The binder covered a patch of an acyl-CoA thioesterase formed by several strands, a long loop and the edge of a helix. Hydrophobic side chains made up much of this surface, with a histidine among them and basic residues at its margins.

The target sequence was: MVSSITEIEIRYAETDLMGVVHHSHYPVYFEQGRTSYFQEHLKPYQEFEAEGLLAPVLSYQVSLKGRLTYGDVLRLKTYPKSFKGLRIVMGYQGFKDEELVVEGESVHALMGPGLVALHPRNLPDGYRFLKERLQALL

The starting design, a three-helix minibinder of 78 residues, was: SLSIEELKEELEEKIEEGRERIIEEGGDEEELDLYDDYYEILMEIIDIMIDELGEEEVKDYIRSEIESVKRQYLDEFQ

The predicted pose of the binder on its target:
Amino acid sequence: MVSSITEIEIRYAETDLMGVVHHSHYPVYFEQGRTSYFQEHLKPYQEFEAEGLLAPVLSYQVSLKGRLTYGDVLRLKTYPKSFKGLRIVMGYQGFKDEELVVEGESVHALMGPGLVALHPRNLPDGYRFLKERLQALL
Amino acid sequence: SLSIEELKEELEEKIEEGRERIIEEGGDEEELDLYDDYYEILMEIIDIMIDELGEEEVKDYIRSEIESVKRQYLDEFQ
Repeated sequence: MVSSITEIEIRYAETDLMGVVHHSHYPVYFEQGRTSYFQEHLKPYQEFEAEGLLAPVLSYQVSLKGRLTYGDVLRLKTYPKSFKGLRIVMGYQGFKDEELVVEGESVHALMGPGLVALHPRNLPDGYRFLKERLQALL
Repeated sequence: SLSIEELKEELEEKIEEGRERIIEEGGDEEELDLYDDYYEILMEIIDIMIDELGEEEVKDYIRSEIESVKRQYLDEFQ
């Protein structure tokens, strides 16, 4: 699989009283990694959205393996785990230096604007591009 | 008026009819796989909407999808 690395500086506002990143911020870090992944290996999310293709998150999972504190740099590895039909699974591994501190995944449905379901007989142009390019990156 | 469950049952019936129509029209395995995935995603979205939205809003969504299946696969127009 083809991956990307996103470097994220941990900010004071993201930490609790112990100086540790509150778990609620990891989905936002994952989103940053995913956005960078698309820009680097596919095309910007905004171009897919302009073509009528949205990928809302159905679910995500976060497993905390270590601590991140203010001033740390999270090196977030983002990669596609699977692409089947109208469903994408993205994977994430976050490192502080060489230590794995977080990992997870997110599951996305491909949909039209307003959460309109995509019918196989009426798929937007962005779907073909995404299918061809993303399958090559698995 | 129909309950959410009754509307879901009607939607599932129309989706099955649509699937049969795809087969009759010579649809290949890839088209059928996409159609089945559309069904699975749609059911997941409805379950999320039941938890997040009001009953009538969920019903309106299901009614809209029933009409979409009729139009896209069953050639049913009003």

Every structure and outcome described here is a prediction, with no measurement of affinity behind it.

At the start, the binder's second helix laid Leu34, Ile41 and Ile45 against the target, while its third helix reached the loop around target His119. Four binder glutamates paired with target Arg87, Arg121 and Lys131. Each round edited the best design so far, called the working design, and was judged against it.

Round 1 introduced L34M/I41Q, which greatly weakened predicted binding. Binder Leu34 had rested on target Gly85 and Pro120, and binder Ile41 on target Leu86 and Ala109. The variant could not be placed reliably on the target. A polar amide probably suited the hydrophobic site at 41 poorly, although the methionine may have contributed.

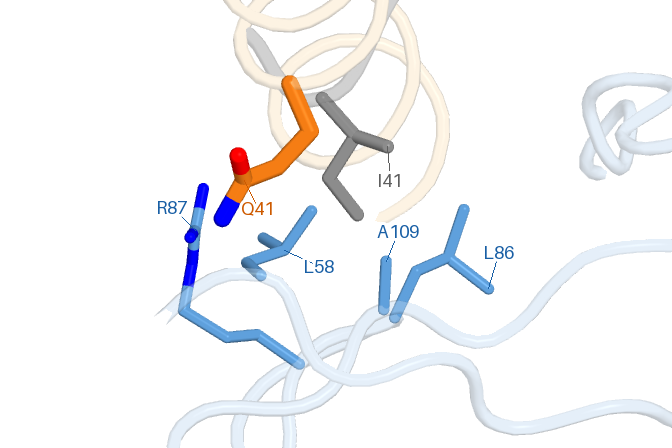
I41Q is shown with the variant laid onto the earlier pose, the old side chain gray, the new one orange, and target Leu58, Leu86, Arg87 and Ala109 blue. Throughout, dashed lines are the polar contacts of just the one model drawn; the discussion ignores those that don't recur across predictions.

In round 2, with E65Q in the third helix, binding was expected to stay about the same. Binder Glu65 had only grazed target Ala117 and His119, and the glutamine made no lasting contact, while binder Tyr38 gained one with target Pro120. The charge at 65 apparently mattered little, and the edit was not kept.

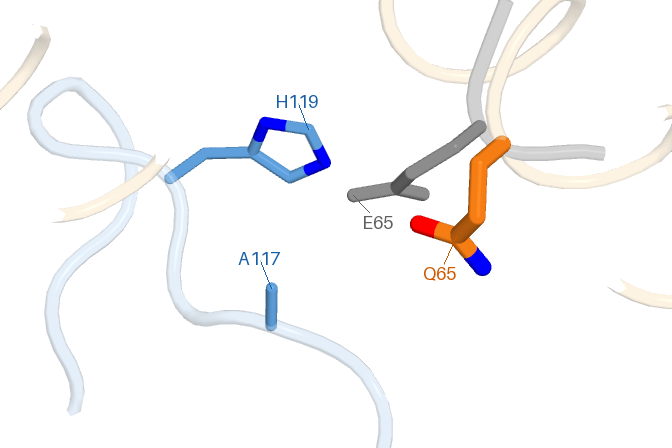
E65Q is shown near target Ala117 and His119.

The M43F variant of round 3 showed reduced binding in the model. Met43, on the binder's second helix, had no persistent contact with the target, yet the variant's placement became uncertain. The contacts did not explain this, though a rigid ring might have disturbed the binder's own packing.

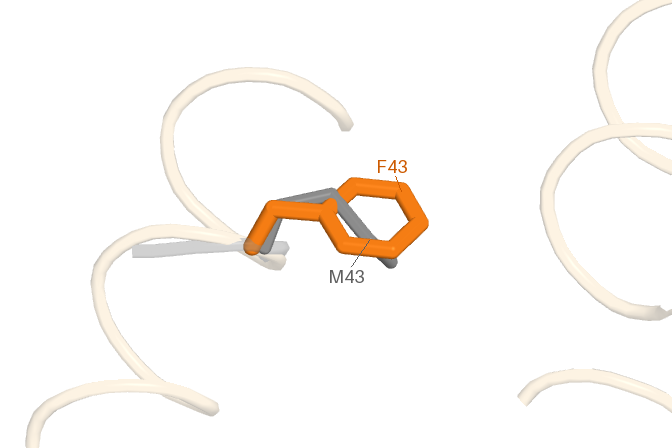
M43F is shown with no target residue close enough to draw.

In round 4, the modelled complex suggested that I22Q/L34M loosened binding. Ile22, on the binder's first helix, had brushed target Arg121, and Leu34 again gave up its branched side chain beside target Gly85 and Pro120. No dependable arrangement emerged. Methionine at 34 had now appeared in two losses, but never alone.

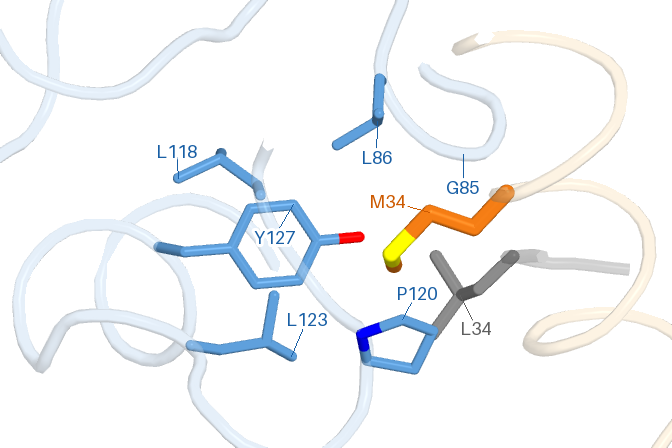
L34M is shown among target Gly85, Leu86, Leu118, Pro120, Leu123 and Tyr127.

The predicted binding of the E25Y variant, in round 5, fell far short of the working design. Glu25, on the binder's first helix, had formed a salt bridge with target Arg121, and with tyrosine the docking was unresolved. The cause may have been the missing charge, the bulk of the ring beside the arginine, or both.

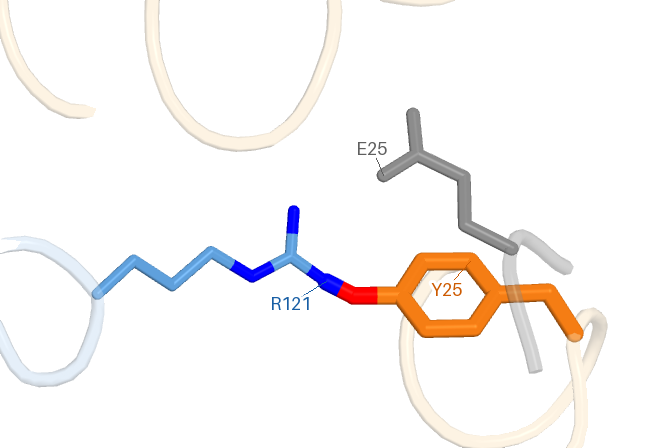
E25Y is shown beside target Arg121.

Round 6 brought Q72L/Y73G to the third helix and sharply weakened predicted binding. Both original binder residues had leaned on target His119, and Tyr73 also on Arg121. The variant found no reliable position. Glycine removes the aromatic surface and tends to destabilize a helix, a plausible cause that could not be separated from the loss of the glutamine.

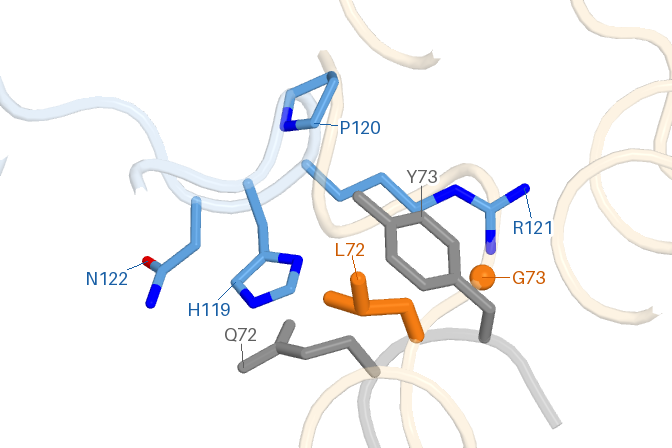
Q72L/Y73G is shown with the variant laid onto the earlier pose, near target His119, Pro120, Arg121 and Asn122.

With I45M/S68N in round 7, binding was expected to weaken. Binder Ile45 had packed against target Met111, and binder Ser68 had hydrogen-bonded to target His119. The new contacts could not be read with confidence. The longer asparagine may have fitted the serine's place poorly, but this round did not distinguish the two edits.

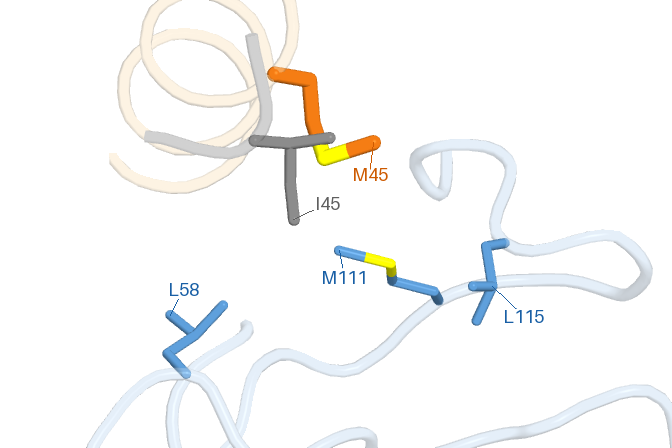
I45M is shown near target Leu58, Met111 and Leu115.

The L34A variant of round 8 showed greatly reduced predicted binding and had no well-defined placement. Here binder position 34 was tested alone. Target Gly85 has no side chain, so a partner needs some reach to fill the space between it and Pro120. Leucine did this, and a methyl group probably left a gap.

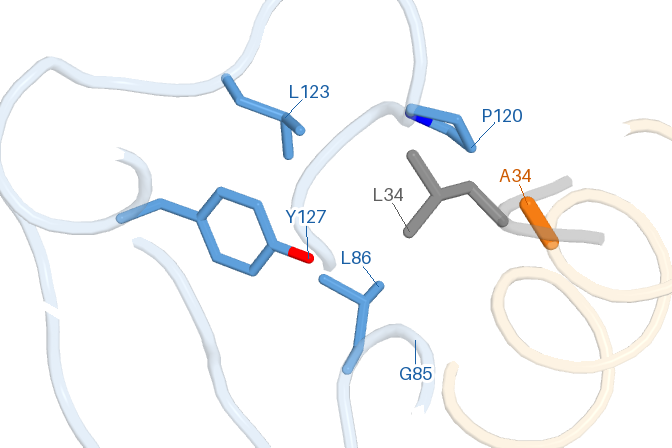
L34A is shown among target Gly85, Leu86, Pro120, Leu123 and Tyr127.

In round 9, the model suggested that E65D loosened binding, and it left the complex poorly defined. The faint contacts of binder Glu65 with target Ala117 and His119 offered no explanation. Since glutamine had been tolerated, the fault may have lain in aspartate's shorter reach or its lower preference for helices.

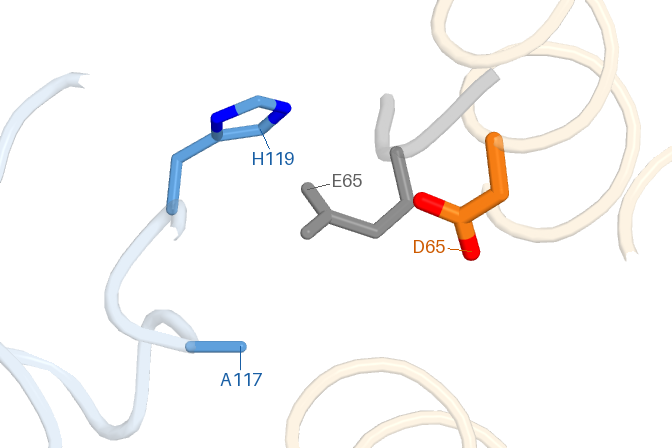
E65D is shown near target Ala117 and His119.

In round 10, the computed binding of the Y38A variant far outperformed the working design. Tyr38, in the middle of the binder's second helix, had pressed on target Ala117 and His119, whereas alanine only skimmed Leu86, Ala117 and Leu118. Around it, binder Asp37 gained a salt bridge with target Arg87, binder Tyr39 settled on Ala117, and binder Glu31 came to rest on Pro120 as binder Tyr35 withdrew. The ring had probably been propping the helix away from a better fit. Y38A was carried forward.

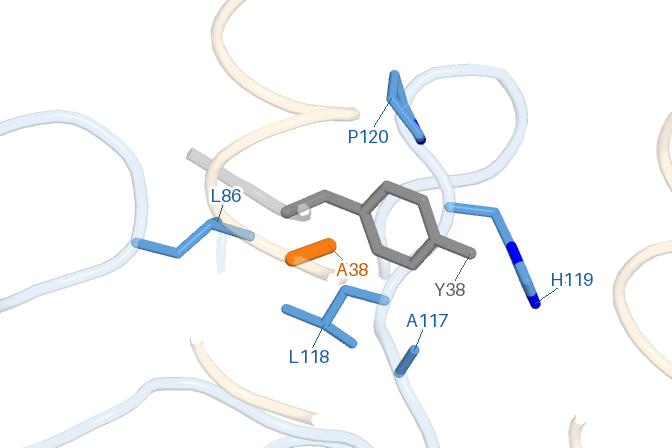
Y38A is shown facing target Leu86, Ala117, Leu118, His119 and Pro120.

Round 11 introduced D37N/I41L, which greatly weakened predicted binding. Binder Asp37 had made both the salt bridge to target Arg87 and a hydrogen bond to the Leu86 backbone, but asparagine merely lay against Leu86. Binder Ile41 had spanned target Leu86, Arg87, Ala109 and Met111, while leucine kept only Leu86 and Ala109. Binder Leu34 also lost target Gly85. Charge and shape had changed together, so either conservative edit could have been responsible.

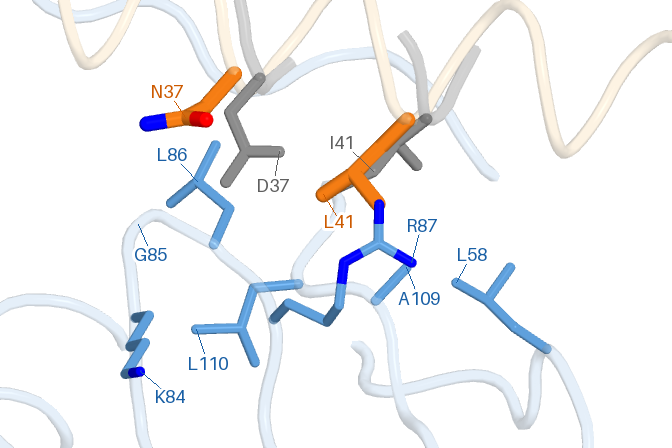
D37N/I41L is shown with target residues including Gly85, Leu86, Arg87 and Ala109.

With F77Y in round 12, binding was expected to stay about the same. This position lay in the binder's tail, where neither ring held a contact with the target, so the added hydroxyl had no evident partner. The edit was set aside.

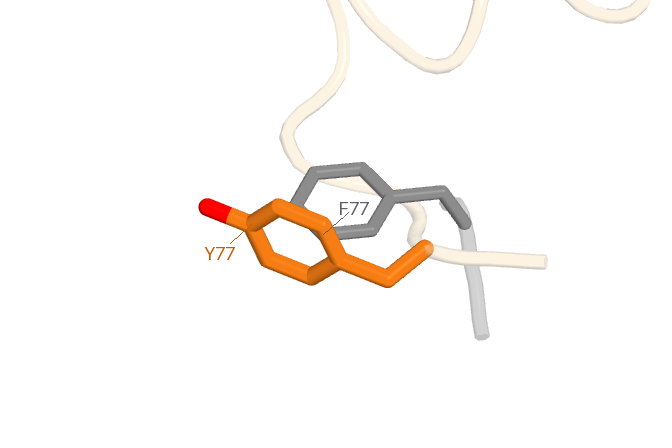
F77Y is shown with no target residue near enough to draw.

The Q78N variant of round 13 showed essentially unchanged predicted binding. The binder's terminal residue made no sustained contact with either amide, and the working design kept its glutamine.

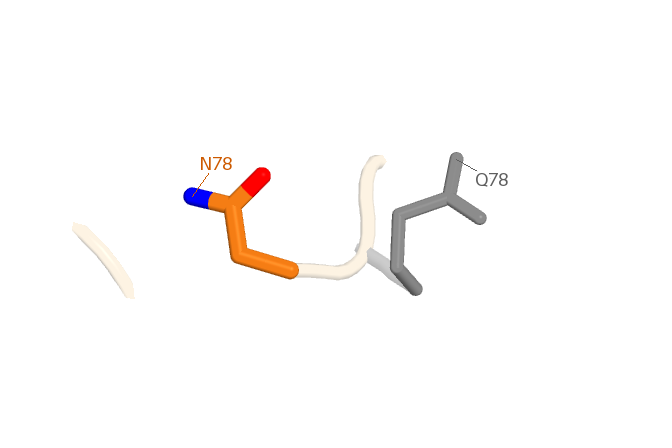
Q78N is shown without target residues, none being close by.

In round 14, the modelled complex suggested that L34F/I41P loosened binding severely. Binder Phe34 kept target Leu86 and Pro120 and reached His119 and Leu123, but left Gly85. Binder Pro41 retained only target Met111 of the isoleucine's four partners. Binder Asp37 and Glu40 made new contacts around target Leu86 and Arg87, yet the salt bridges from binder Glu25 to target Arg121 and from binder Glu30 to target Lys131 were lost. A proline in mid-helix and a larger ring could each have shifted the binder.

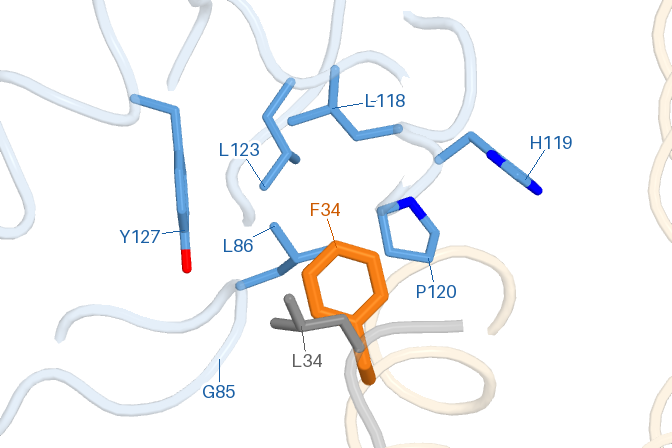
L34F is shown among target residues including Gly85, Leu86, His119, Pro120 and Leu123.

In round 15, the predicted binding of the I22L/E65Q variant outperformed the working design. Binder Leu22 packed against target Arg121, which isoleucine had only brushed. Binder Glu65 had by now been resting on target Val116, and glutamine instead lightly touched the stretch from Gly114 to Ala117. Binder Glu25 exchanged its salt bridge with Arg121 for a backbone hydrogen bond, and binder Gly26 added another. Binder Glu40 paired with target Arg87, while binder Tyr73 lost a hydrogen bond to target His119.

Better seating of the arginine was a plausible reason for the gain. E65Q alone had been neutral, but on an earlier design, so the leucine could not take sole credit. Both edits were carried forward.

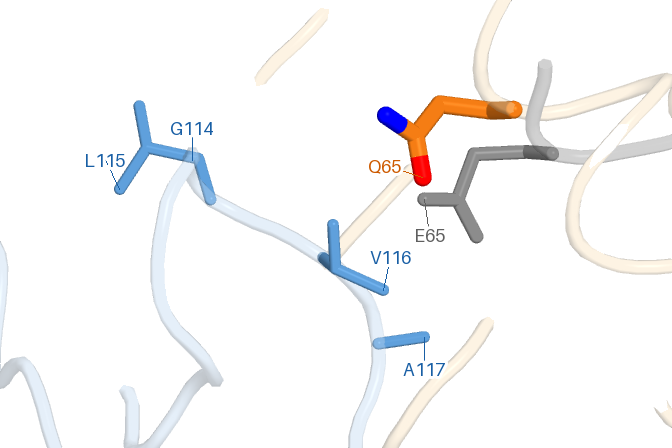
E65Q is shown alongside target Gly114, Leu115, Val116 and Ala117.

Round 16 introduced Y35T/Q65Y, which greatly weakened predicted binding. Binder position 35 made only glancing contact with target Pro120, before and after. Binder Tyr65 formed a hydrogen bond to the backbone of target Leu115, but binder Tyr61 lost both its own bond to that residue and its packing there. The bond from binder Gly26 to target Arg121 also disappeared. The new ring may have displaced a better-placed neighbour, although an effect of the threonine could not be excluded.

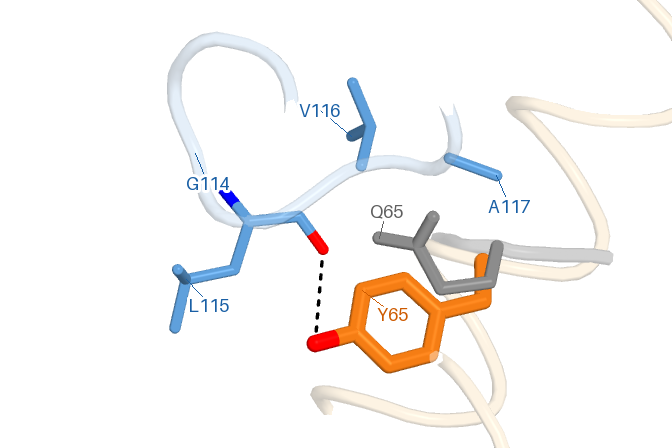
Q65Y is shown alongside target Gly114, Leu115, Val116 and Ala117.

When F77Y was introduced into the updated working design in round 17, binding was again expected to stay about the same. The tail position still had no regular partner on the target, and the edit was not retained.

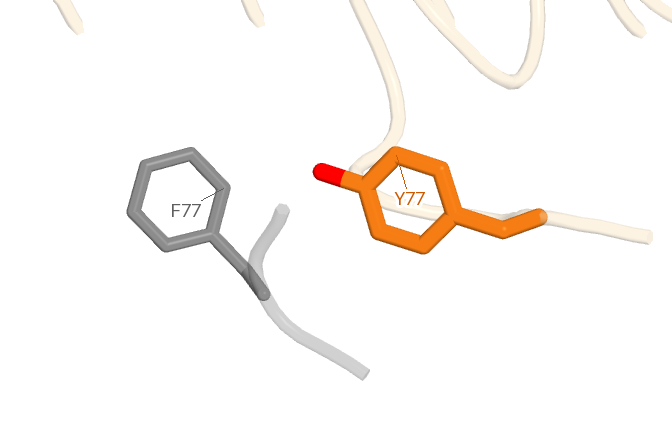
F77Y is shown with the old binder laid onto the new pose and no target residue in range.

The I45M/F77Y variant of round 18 showed little change in predicted binding and was not adopted. Binder Met45 covered target Pro56, Leu58 and Met111 just as isoleucine had, and Tyr77 stayed clear of the interface. This hydrophobic patch seemed to accept either shape, which cast suspicion on S68N in round 7, although the surrounding design had since changed.

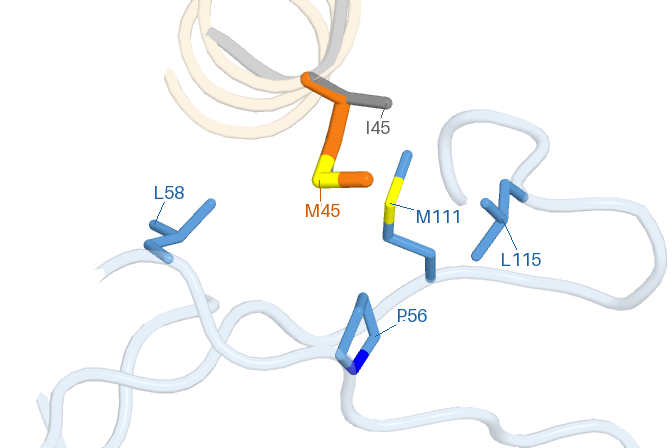
I45M is shown against target Pro56, Leu58, Met111 and Leu115.

The best design overall was the one from round 15, carrying I22L/Y38A/E65Q. It was predicted to bind far better than the start, with a confidently modelled interface.

Its sequence was: SLSIEELKEELEEKIEEGRERLIEEGGDEEELDLYDDAYEILMEIIDIMIDELGEEEVKDYIRSQIESVKRQYLDEFQ

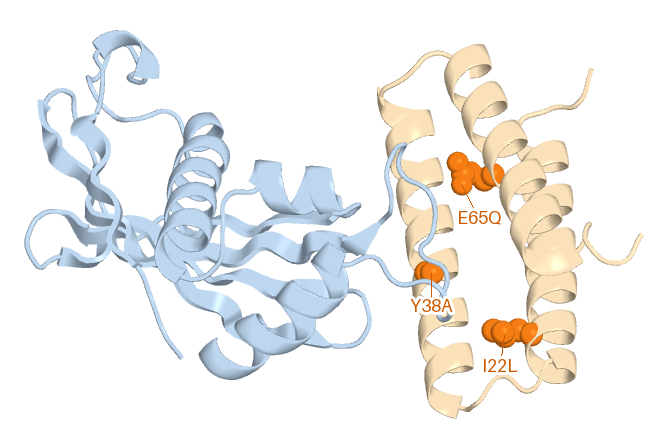
The final complex is shown with the target pale blue, the binder pale orange and the side chains that differ from the start as orange spheres.

For this target, the predictions favored a closely seated second helix with aliphatic side chains along its contact face. Binder Leu34 filled the site at target Gly85, Leu86 and Pro120, binder Ile41 spanned Leu86, Arg87, Ala109 and Met111, and isoleucine or methionine at 45 covered Pro56, Leu58 and Met111, with binder Ile48 alongside. The clearest gain came from a small side chain at binder position 38, opposite the target's loop.

Around that core, the favored design answered the target's basic residues with acids: binder Asp37, Glu40 and Glu44 for Arg87, Glu30 for Lys131, and Glu31 for Arg121. That last arginine was also held by binder Leu22 and by backbone hydrogen bonds involving Glu25 and Gly26. On the third helix, binder Tyr61 met target Leu115, and binder Gln72 and Tyr73 lay against target His119.

The predictions argued against a bulky ring at binder position 25, 38 or 43, alanine at 34 and aspartate at 65. Replacing Asp37, Ile41, Ser68, Gln72 or Tyr73, or putting tyrosine at 65, also accompanied weaker computed binding, though only in paired edits. Conservative edits in the binder's tail made no appreciable difference.